How does a small helical binder grip a surface where greasy side chains lie beside a row of carboxylates? Covering the former is usually favorable, while covering the latter means replacing the water that surrounded them. That was the problem posed by our target, an HPt domain-containing protein from Bdellovibrio bacteriovorus.

Target sequence: MTKTEEKIRRLCPEVVASGLDPVFLSQMLDTRFLGNFSLFSAAADIFLYEYAEELEELQNLIENLDRKKAFAAAHKIKGAISNFHRPDVAETARILEIHTDDWSHEQLKAQFAVLQVQIQEFAFELKILMRSFEEIQDLP

Starting minibinder, 63 residues long: MDEVKKALERQLGFIRSLGKEDRNKALTLVKDAWQDYAKQAGLSKEEIKFIQDRLDEVKKMEN

Predicted starting complex, target first:
């Protein structure tokens, strides 16, 4: 068990109670944020401020079938997710990105619907983590 | 040093993808977080200097 995982299990009962995986979360912190809760919190704040507008923009681009701009918007969302070691969500965004030019309107809308749900769930998880980690970031 | 550099550049890359008005807020958050990390982590003088110089450079370019 890493020091980061031990700290999460010991000090963040809401994380476990919410069904989040302390092993996965500790790996994210250690690989992306140097095991540091403040670095994570800065990135999470930025994502939580922006994600809803980014999703709305991509949705509109797909509805209007603006394939070039949808490619760029999907690429941006993929990059933002990659900061958080969520390969599942990043893969959904990648698949959408690479097919903006060759999928039908309905296929693009279907993939976006999956991505939207995944990102909304991820944003909810980040809010739990932000609250929990803020309380413990200075503790041993 | 490589892990410190990779992590900082990843967050700075995220900031560069934002709209202009959001970049200043984001840069302030990142600067504050990295200053806090540097105090907690016992970084070398070289690592601290790299972090400070890089954040100052990016902030200057933002203005």
């Amino acid at each position: 068990m890493t020091k980061t995982e031990e700290k999460i299990r010991r000090l963040c009962p809401e994380v476990v109670a919410s069904g989040l995986d302390p092993v996965f979360l500790s790996q994210m912190l250690d690989t992306r944020f140097l095991g540091n809760f403040s670095l994570f919190s800065a990135a999470a704040d930025i994502f939580l401020y922006e994600y809803a507008e980014e999703l709305e923009e991509l949705q509109n681009l797909i509805e209007n079938l603006d394939r070039k701009k949808a490619f760029a918007a999907a690429h941006k969302i993929k990059g933002a997710i990659s900061n958080f070691h969520r390969p599942d969500v990043a893969e959904t965004a990648r698949i959408l990105e690479i097919h903006t030019d060759d999928w039908s309107h309905e296929q693009l809308k279907a993939q976006f619907a999956v991505l939207q749900v995944q990102i909304q769930e991820f944003a909810f998880e980040l809010k739990i983590l932000m609250r929990s980690f803020e309380e413990i970031q200075d503790l041993p | 040093m490589d892990e410190v550099k990779k992590a900082l550049e990843r967050q700075l890359g995220f900031i560069r993808s934002l709209g202009k008005e959001d970049r200043n807020k984001a840069l302030t958050l990142v600067k504050d977080a990295w200053q806090d990390y540097a105090k907690q982590a016992g970084l070398s003088k070289e690592e601290i200097k790299f972090i400070q110089d890089r954040l100052d450079e990016v902030k200057k370019m933002e203005n």

Every structure and every gain or loss in binding was a computational prediction, and none was checked by experiment. Each design was made from the best one so far, which we will call the reference, and was compared with it.

## Design 1: R10Q/F14H

We begin in the binder's first helix. R10 hydrogen-bonded to the backbone of target T31 and R32, while F14 lay against target I46, F47, A80 and N83.

Mutating both was predicted to leave the stability of the complex about unchanged. Q10 only grazed the target, but H14 still touched I46 and F47 and hydrogen-bonded to N83. A gain may have offset a loss. The starting design remained the reference.

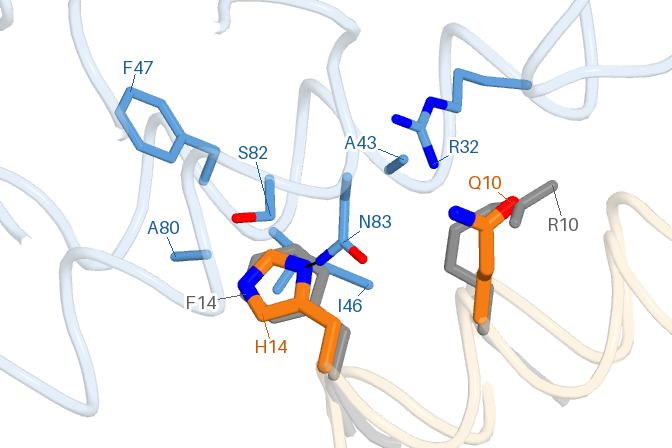
R10Q/F14H near target R32, I46, F47 and N83, with old side chains in gray, new ones in orange and target residues in blue. Here and below, any dashes link polar atoms that lie close in one sampled model; the text counts only contacts that most of the models share.

## Design 2: D22S/K25R

In the second helix, binder D22 sat against target Y49 and the like-charged E50, and binder K25 just brushed that tyrosine.

This pair was predicted to stabilize the complex greatly, and the design became the reference. S22 hydrogen-bonded to target E50, while R25 formed a salt bridge with target D45 and rested on Y49. Either the relief of repulsion or the new ion pair could have helped, and this comparison could not separate them.

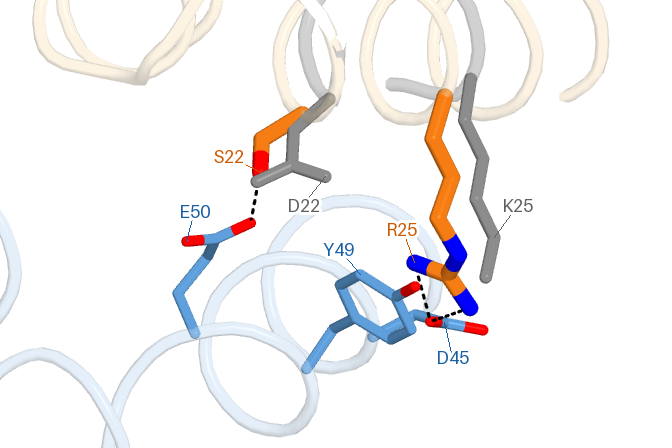
D22S/K25R with target D45, Y49 and E50.

## Design 3: R25K

Here S22 stayed, while the arginine that touched target D45 and Y49 returned to lysine. How much did the choice of cation matter?

Lysine was predicted to destabilize the complex. It still lay on target Y49 but made no salt bridge. Arginine itself therefore appeared to contribute, perhaps because its broad guanidinium group could reach the carboxylate while the side chain stayed on the ring.

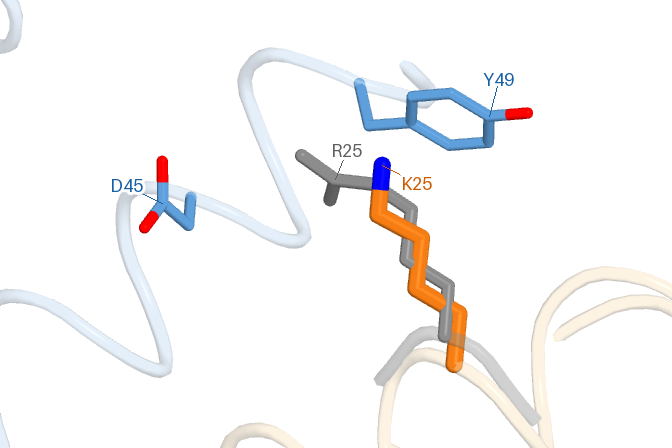
R25K beside target D45 and Y49.

## Design 4: F14V

Binder F14, whose ring had covered target I46, F47, A80 and N83, was cut down to valine.

The mutation was predicted to stabilize the complex, and it joined D22S/K25R in the reference. Yet V14 made only glancing contact with target I46 and N83, so the contacts did not explain the gain. Possibly the smaller side chain let the helices settle more comfortably.

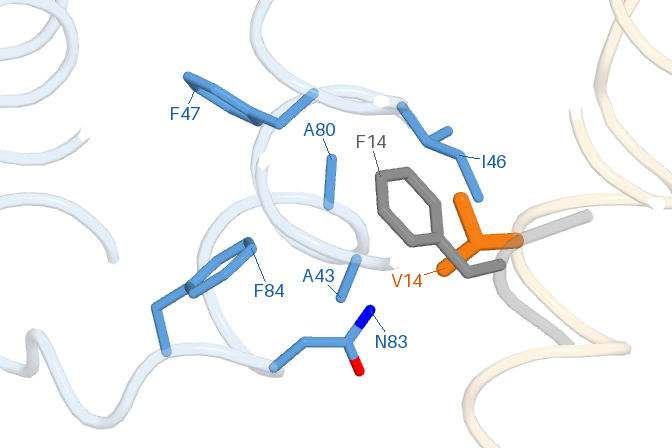
F14V among target I46, F47, A80 and N83.

## Design 5: R10K/L18H

In the reference, binder R10 hydrogen-bonded to the backbone of target R32, and L18, in the loop between the helices, leaned on target E50.

Together, the mutations were predicted to destabilize the complex. K10 bonded to target S82 instead, and H18 stayed against E50. Losing the backbone bond or making the loop more polar may have been responsible.

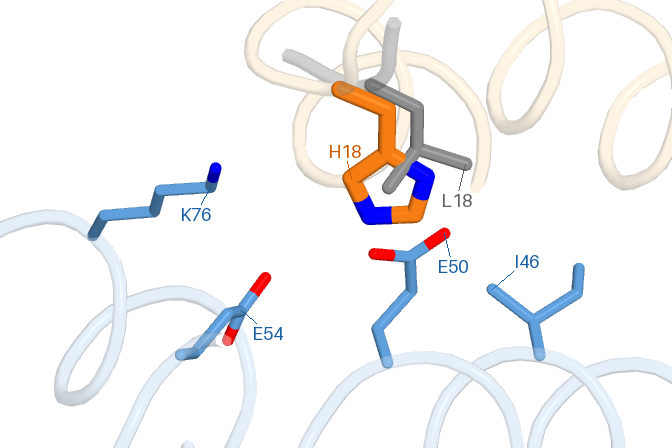
L18H with target I46, E50, E54 and K76.

## Design 6: A7Y

Binder A7, a small first-helix residue touching target L34, became a tyrosine.

The prediction was a strongly destabilized complex. Y7 reached target R32, F33, L34 and L39, but binder Q11 lost its hydrogen bond to the backbone of L39. The ring probably acted as a wedge, adding contacts of its own while disturbing a close fit nearby.

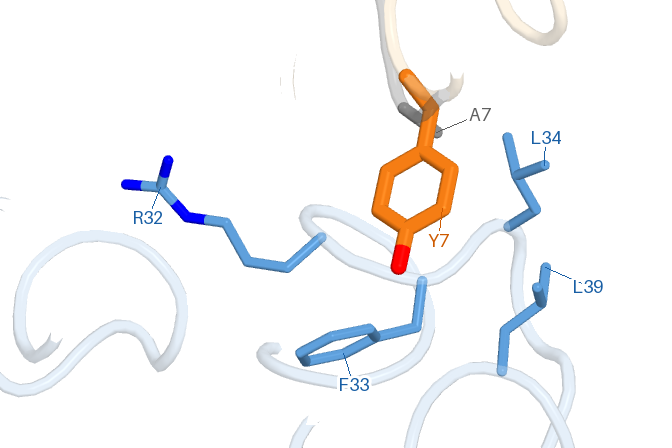
A7Y with target R32, F33, L34 and L39.

## Design 7: L18R

Back in the loop, the binder leucine that rested on target E50 was exchanged for arginine.

This was predicted to destabilize the complex severely, even though R18 formed salt bridges with target E50 and E54. Binder S17 let go of target K76, and binder Q11 lost its bond to the L39 backbone. Accommodating the new ion pairs may have pulled the first helix out of place.

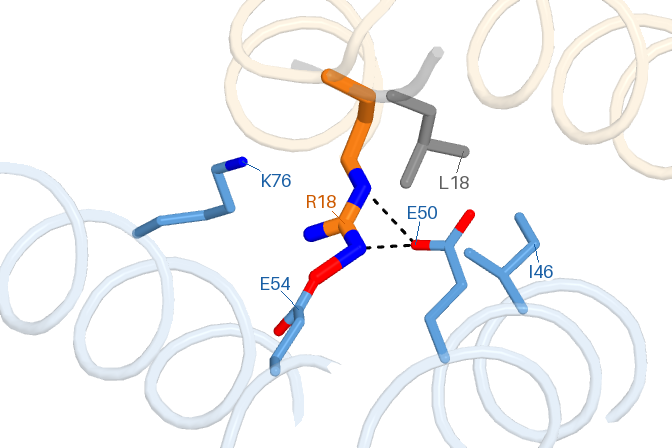
L18R near target E50, E54 and K76.

## Design 8: R25V

Valine replaced binder R25, the partner of target D45 and Y49.

A large destabilization of the complex was predicted. V25 made no lasting contact with the target, and binder L29 also came away from target D45. Lysine had at least retained the contact with Y49, which may explain why a short, uncharged side chain cost more.

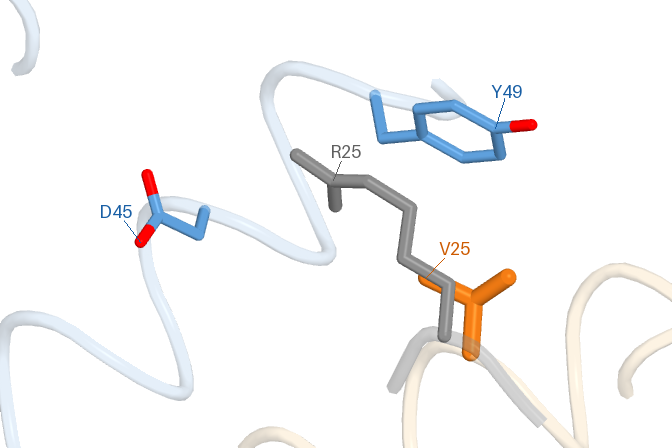
R25V with target D45 and Y49.

## Design 9: Y37V

Farther along the second helix, binder Y37 spread over target L34, N36 and L39. It too was changed to valine.

That mutation was predicted to destabilize the complex. V37 still touched target N36 and L39 but fell short of L34, suggesting that the reach of the ring helped cover this pair of leucines.

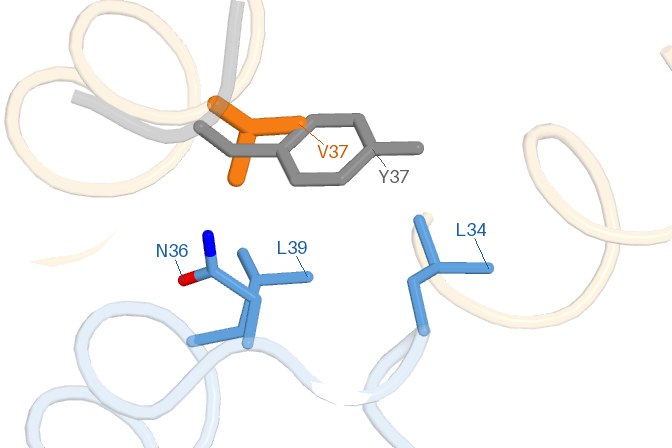
Y37V beside target L34, N36 and L39.

## Design 10: I15Y/W34I

This design added a ring on one helix and removed one from the other. Binder I15 had scarcely met target I46, whereas W34 had lain on target L34 and L39.

The exchange was predicted to destabilize the complex greatly, and no reliable binding arrangement emerged. Lost tryptophan packing and crowding by tyrosine were both plausible causes, but there were no dependable contacts to judge by.

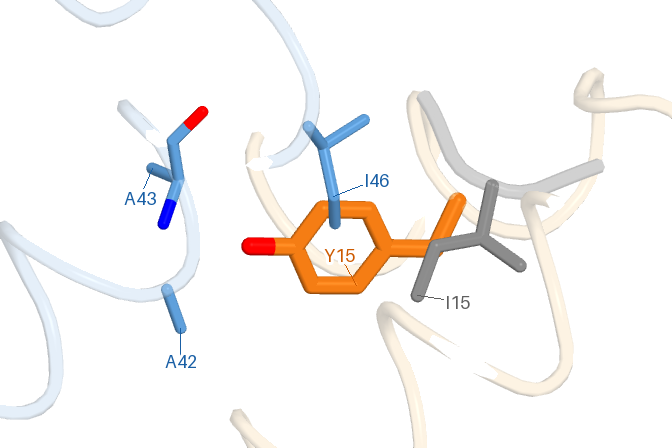
I15Y with target A42, A43 and I46.

## Design 11: Q40N

Binder Q40 hydrogen-bonded to target N36. Asparagine offered the same amide on a chain one carbon shorter.

The complex was predicted to be about as stable as before, and the reference was kept. N40 had no persistent target contact, so this bond at the edge of the interface was probably worth little.

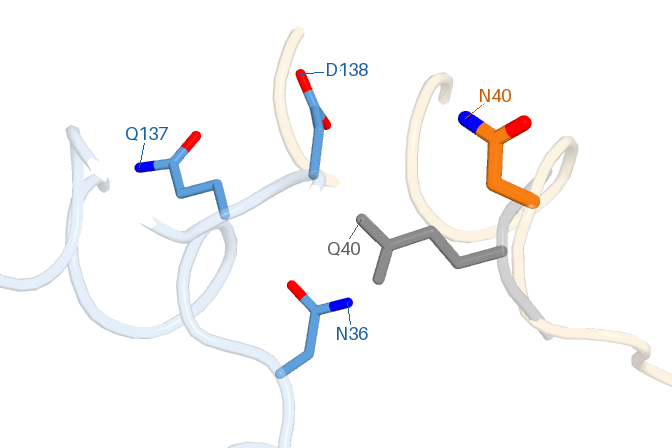
Q40N near target N36, Q137 and D138.

## Design 12: S22N/R25W

Binder S22 bonded to target E50, and R25 engaged target D45 and Y49. They became asparagine and tryptophan.

The combination was predicted to destabilize the complex. The binder also docked differently, with N22 hydrogen-bonding to target E14 and R131, and W25 lying on target I128 and R131. The original pair may thus have helped specify where the binder sat.

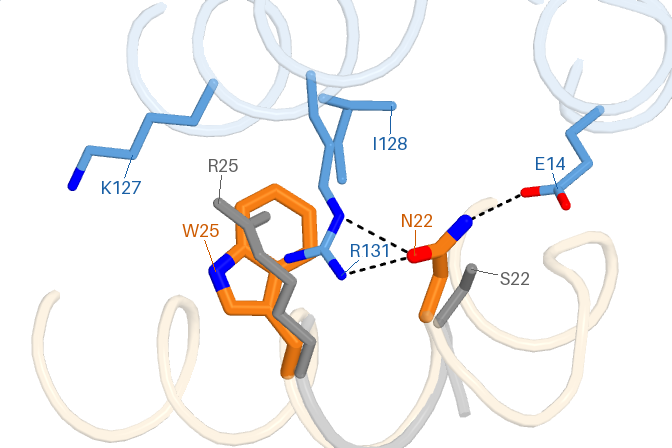
S22N/R25W near target E14, I128 and R131, with the old binder laid onto the new pose.

## Design 13: A26L/D36T

Binder A26 sat against target I46, while D36 hydrogen-bonded to target S38, close to the like-charged D138.

Changing both was predicted to destabilize the complex sharply, and the binder could not be placed with confidence. Leucine may have been too large for the space beside target I46, although the loss of the aspartate could also have mattered.

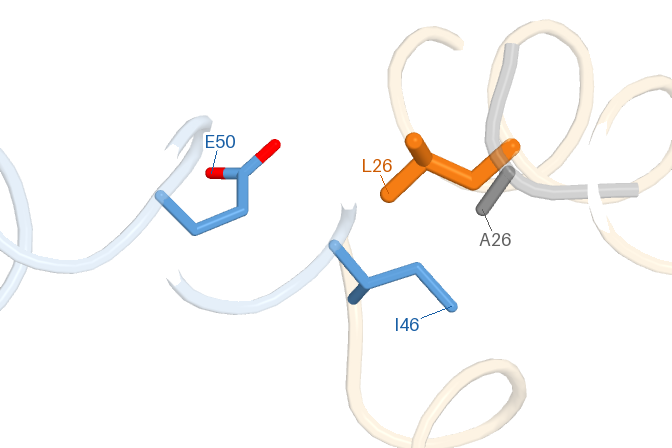
A26L with target I46 and E50.

## Design 14: S17R/R25E

Binder S17 held target K76 through a backbone hydrogen bond, and R25 paired with target D45. One gained a positive charge, and the other had its charge reversed.

The complex was predicted to be heavily destabilized. R17 touched target G79 instead, and E25 found no steady partner. Repulsion was plausible at both places, with arginine near the target's lysine and glutamate near its aspartate.

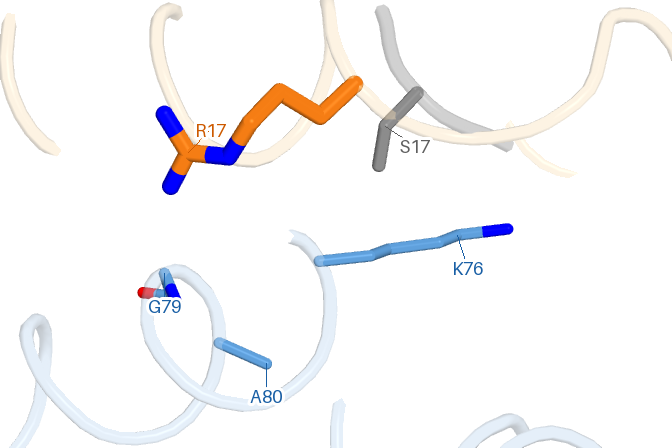
S17R with target K76, G79 and A80.

## Design 15: R25E/Y37K

The same reversal opposite target D45 came with a lysine in place of binder Y37, which had covered target L34, N36 and L39.

This pair was also predicted to destabilize the complex greatly, and it yielded no trustworthy pose. Each position had been sensitive when mutated alone, so the binder may have lost two footholds at once.

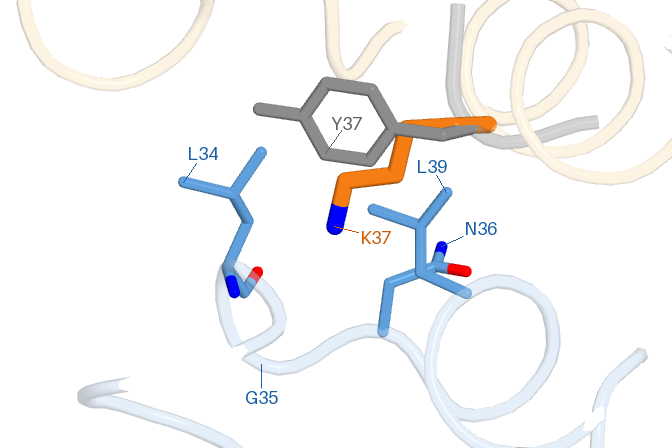
Y37K near target L34, N36 and L39, with the variant laid onto the earlier design's pose.

## Design 16: V4I/G19K

Binder V4 lightly touched target L34, and G19, in the loop, had no regular contact with the target.

These mutations were predicted to stabilize the complex, and both entered the reference. I4 still only skimmed target L34, whereas K19 formed a salt bridge with target E53. That bridge was the likelier cause, though neither mutation was tried alone. Unlike R18 earlier, K19 reached a carboxylate while binder Q11 and S17 kept their hydrogen bonds.

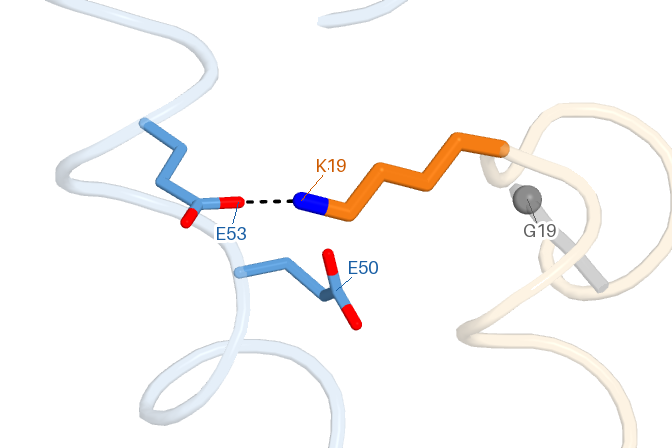
G19K with target E50 and E53.

## Design 17: L29I/A33S

In the middle of the second helix, binder L29 rested on target D45, and A33 on target S38 and L39.

Modest as they looked, the mutations were predicted to destabilize the complex strongly. I29 shifted onto target A42 and I46, and S33 retained only L39. Both new residues favor helices less than those they replaced, so a weaker helix may have compounded the altered packing.

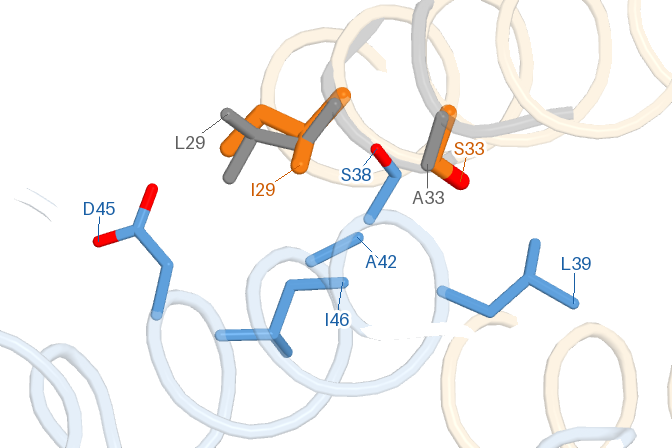
L29I/A33S among target S38, L39, A42, D45 and I46.

## Design 18: E3V

Near the binder's amino terminus, E3 made faint contact with target L34. It was replaced by valine.

The mutation was predicted to destabilize the complex. V3 did settle against target L34, but binder S17 lost its packing against target K76. A small shift of the helix, or valine's poorer helix propensity, may have outweighed the added contact.

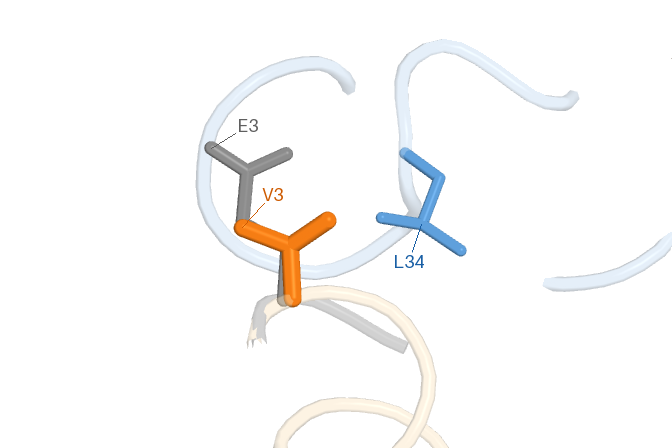
E3V beside target L34.

## The binder and its target

The best of the series was design 16, which carried V4I/F14V/G19K/D22S/K25R. Together these mutations were predicted to stabilize the complex greatly relative to the start, and the interface was modelled with confidence.

Final sequence: MDEIKKALERQLGVIRSLKKESRNRALTLVKDAWQDYAKQAGLSKEEIKFIQDRLDEVKKMEN

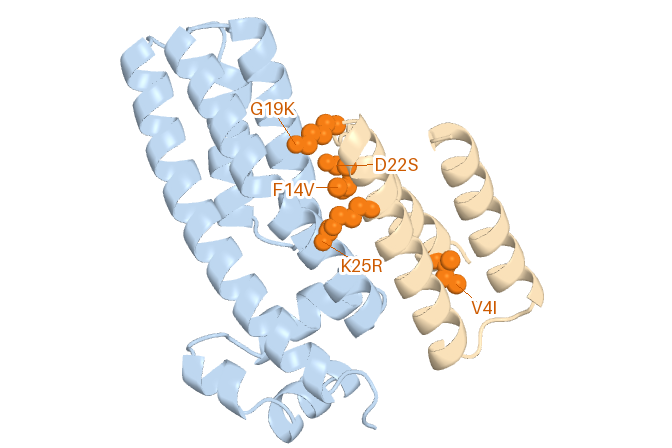
The whole final complex, with the target in pale blue, the binder in pale orange and the side chains that differ from the start as orange spheres.

So what did this target want? Along its acidic stretch, the predictions favored arginine at binder position 25, bridging to target D45 and resting on Y49. They also favored serine at 22 facing target E50 and lysine at 19 reaching target E53, although each arrived with another mutation. Over target L34 and L39, the preferred binder kept the aromatics W34 and Y37, with the clearer evidence for Y37. It had small side chains at 7 and 14, and it retained L18. Its A26, L29 and A33 also seemed worth keeping, though they were changed only in double mutants.

The predictions argued against bulk at binder position 7, arginine at 18, a short or acidic residue at 25, and valine at 3 or 37. They favored new contacts that left the existing fit intact, including the hydrogen bonds from binder Q11 to the backbone of target L39 and from the backbone of binder S17 to target K76.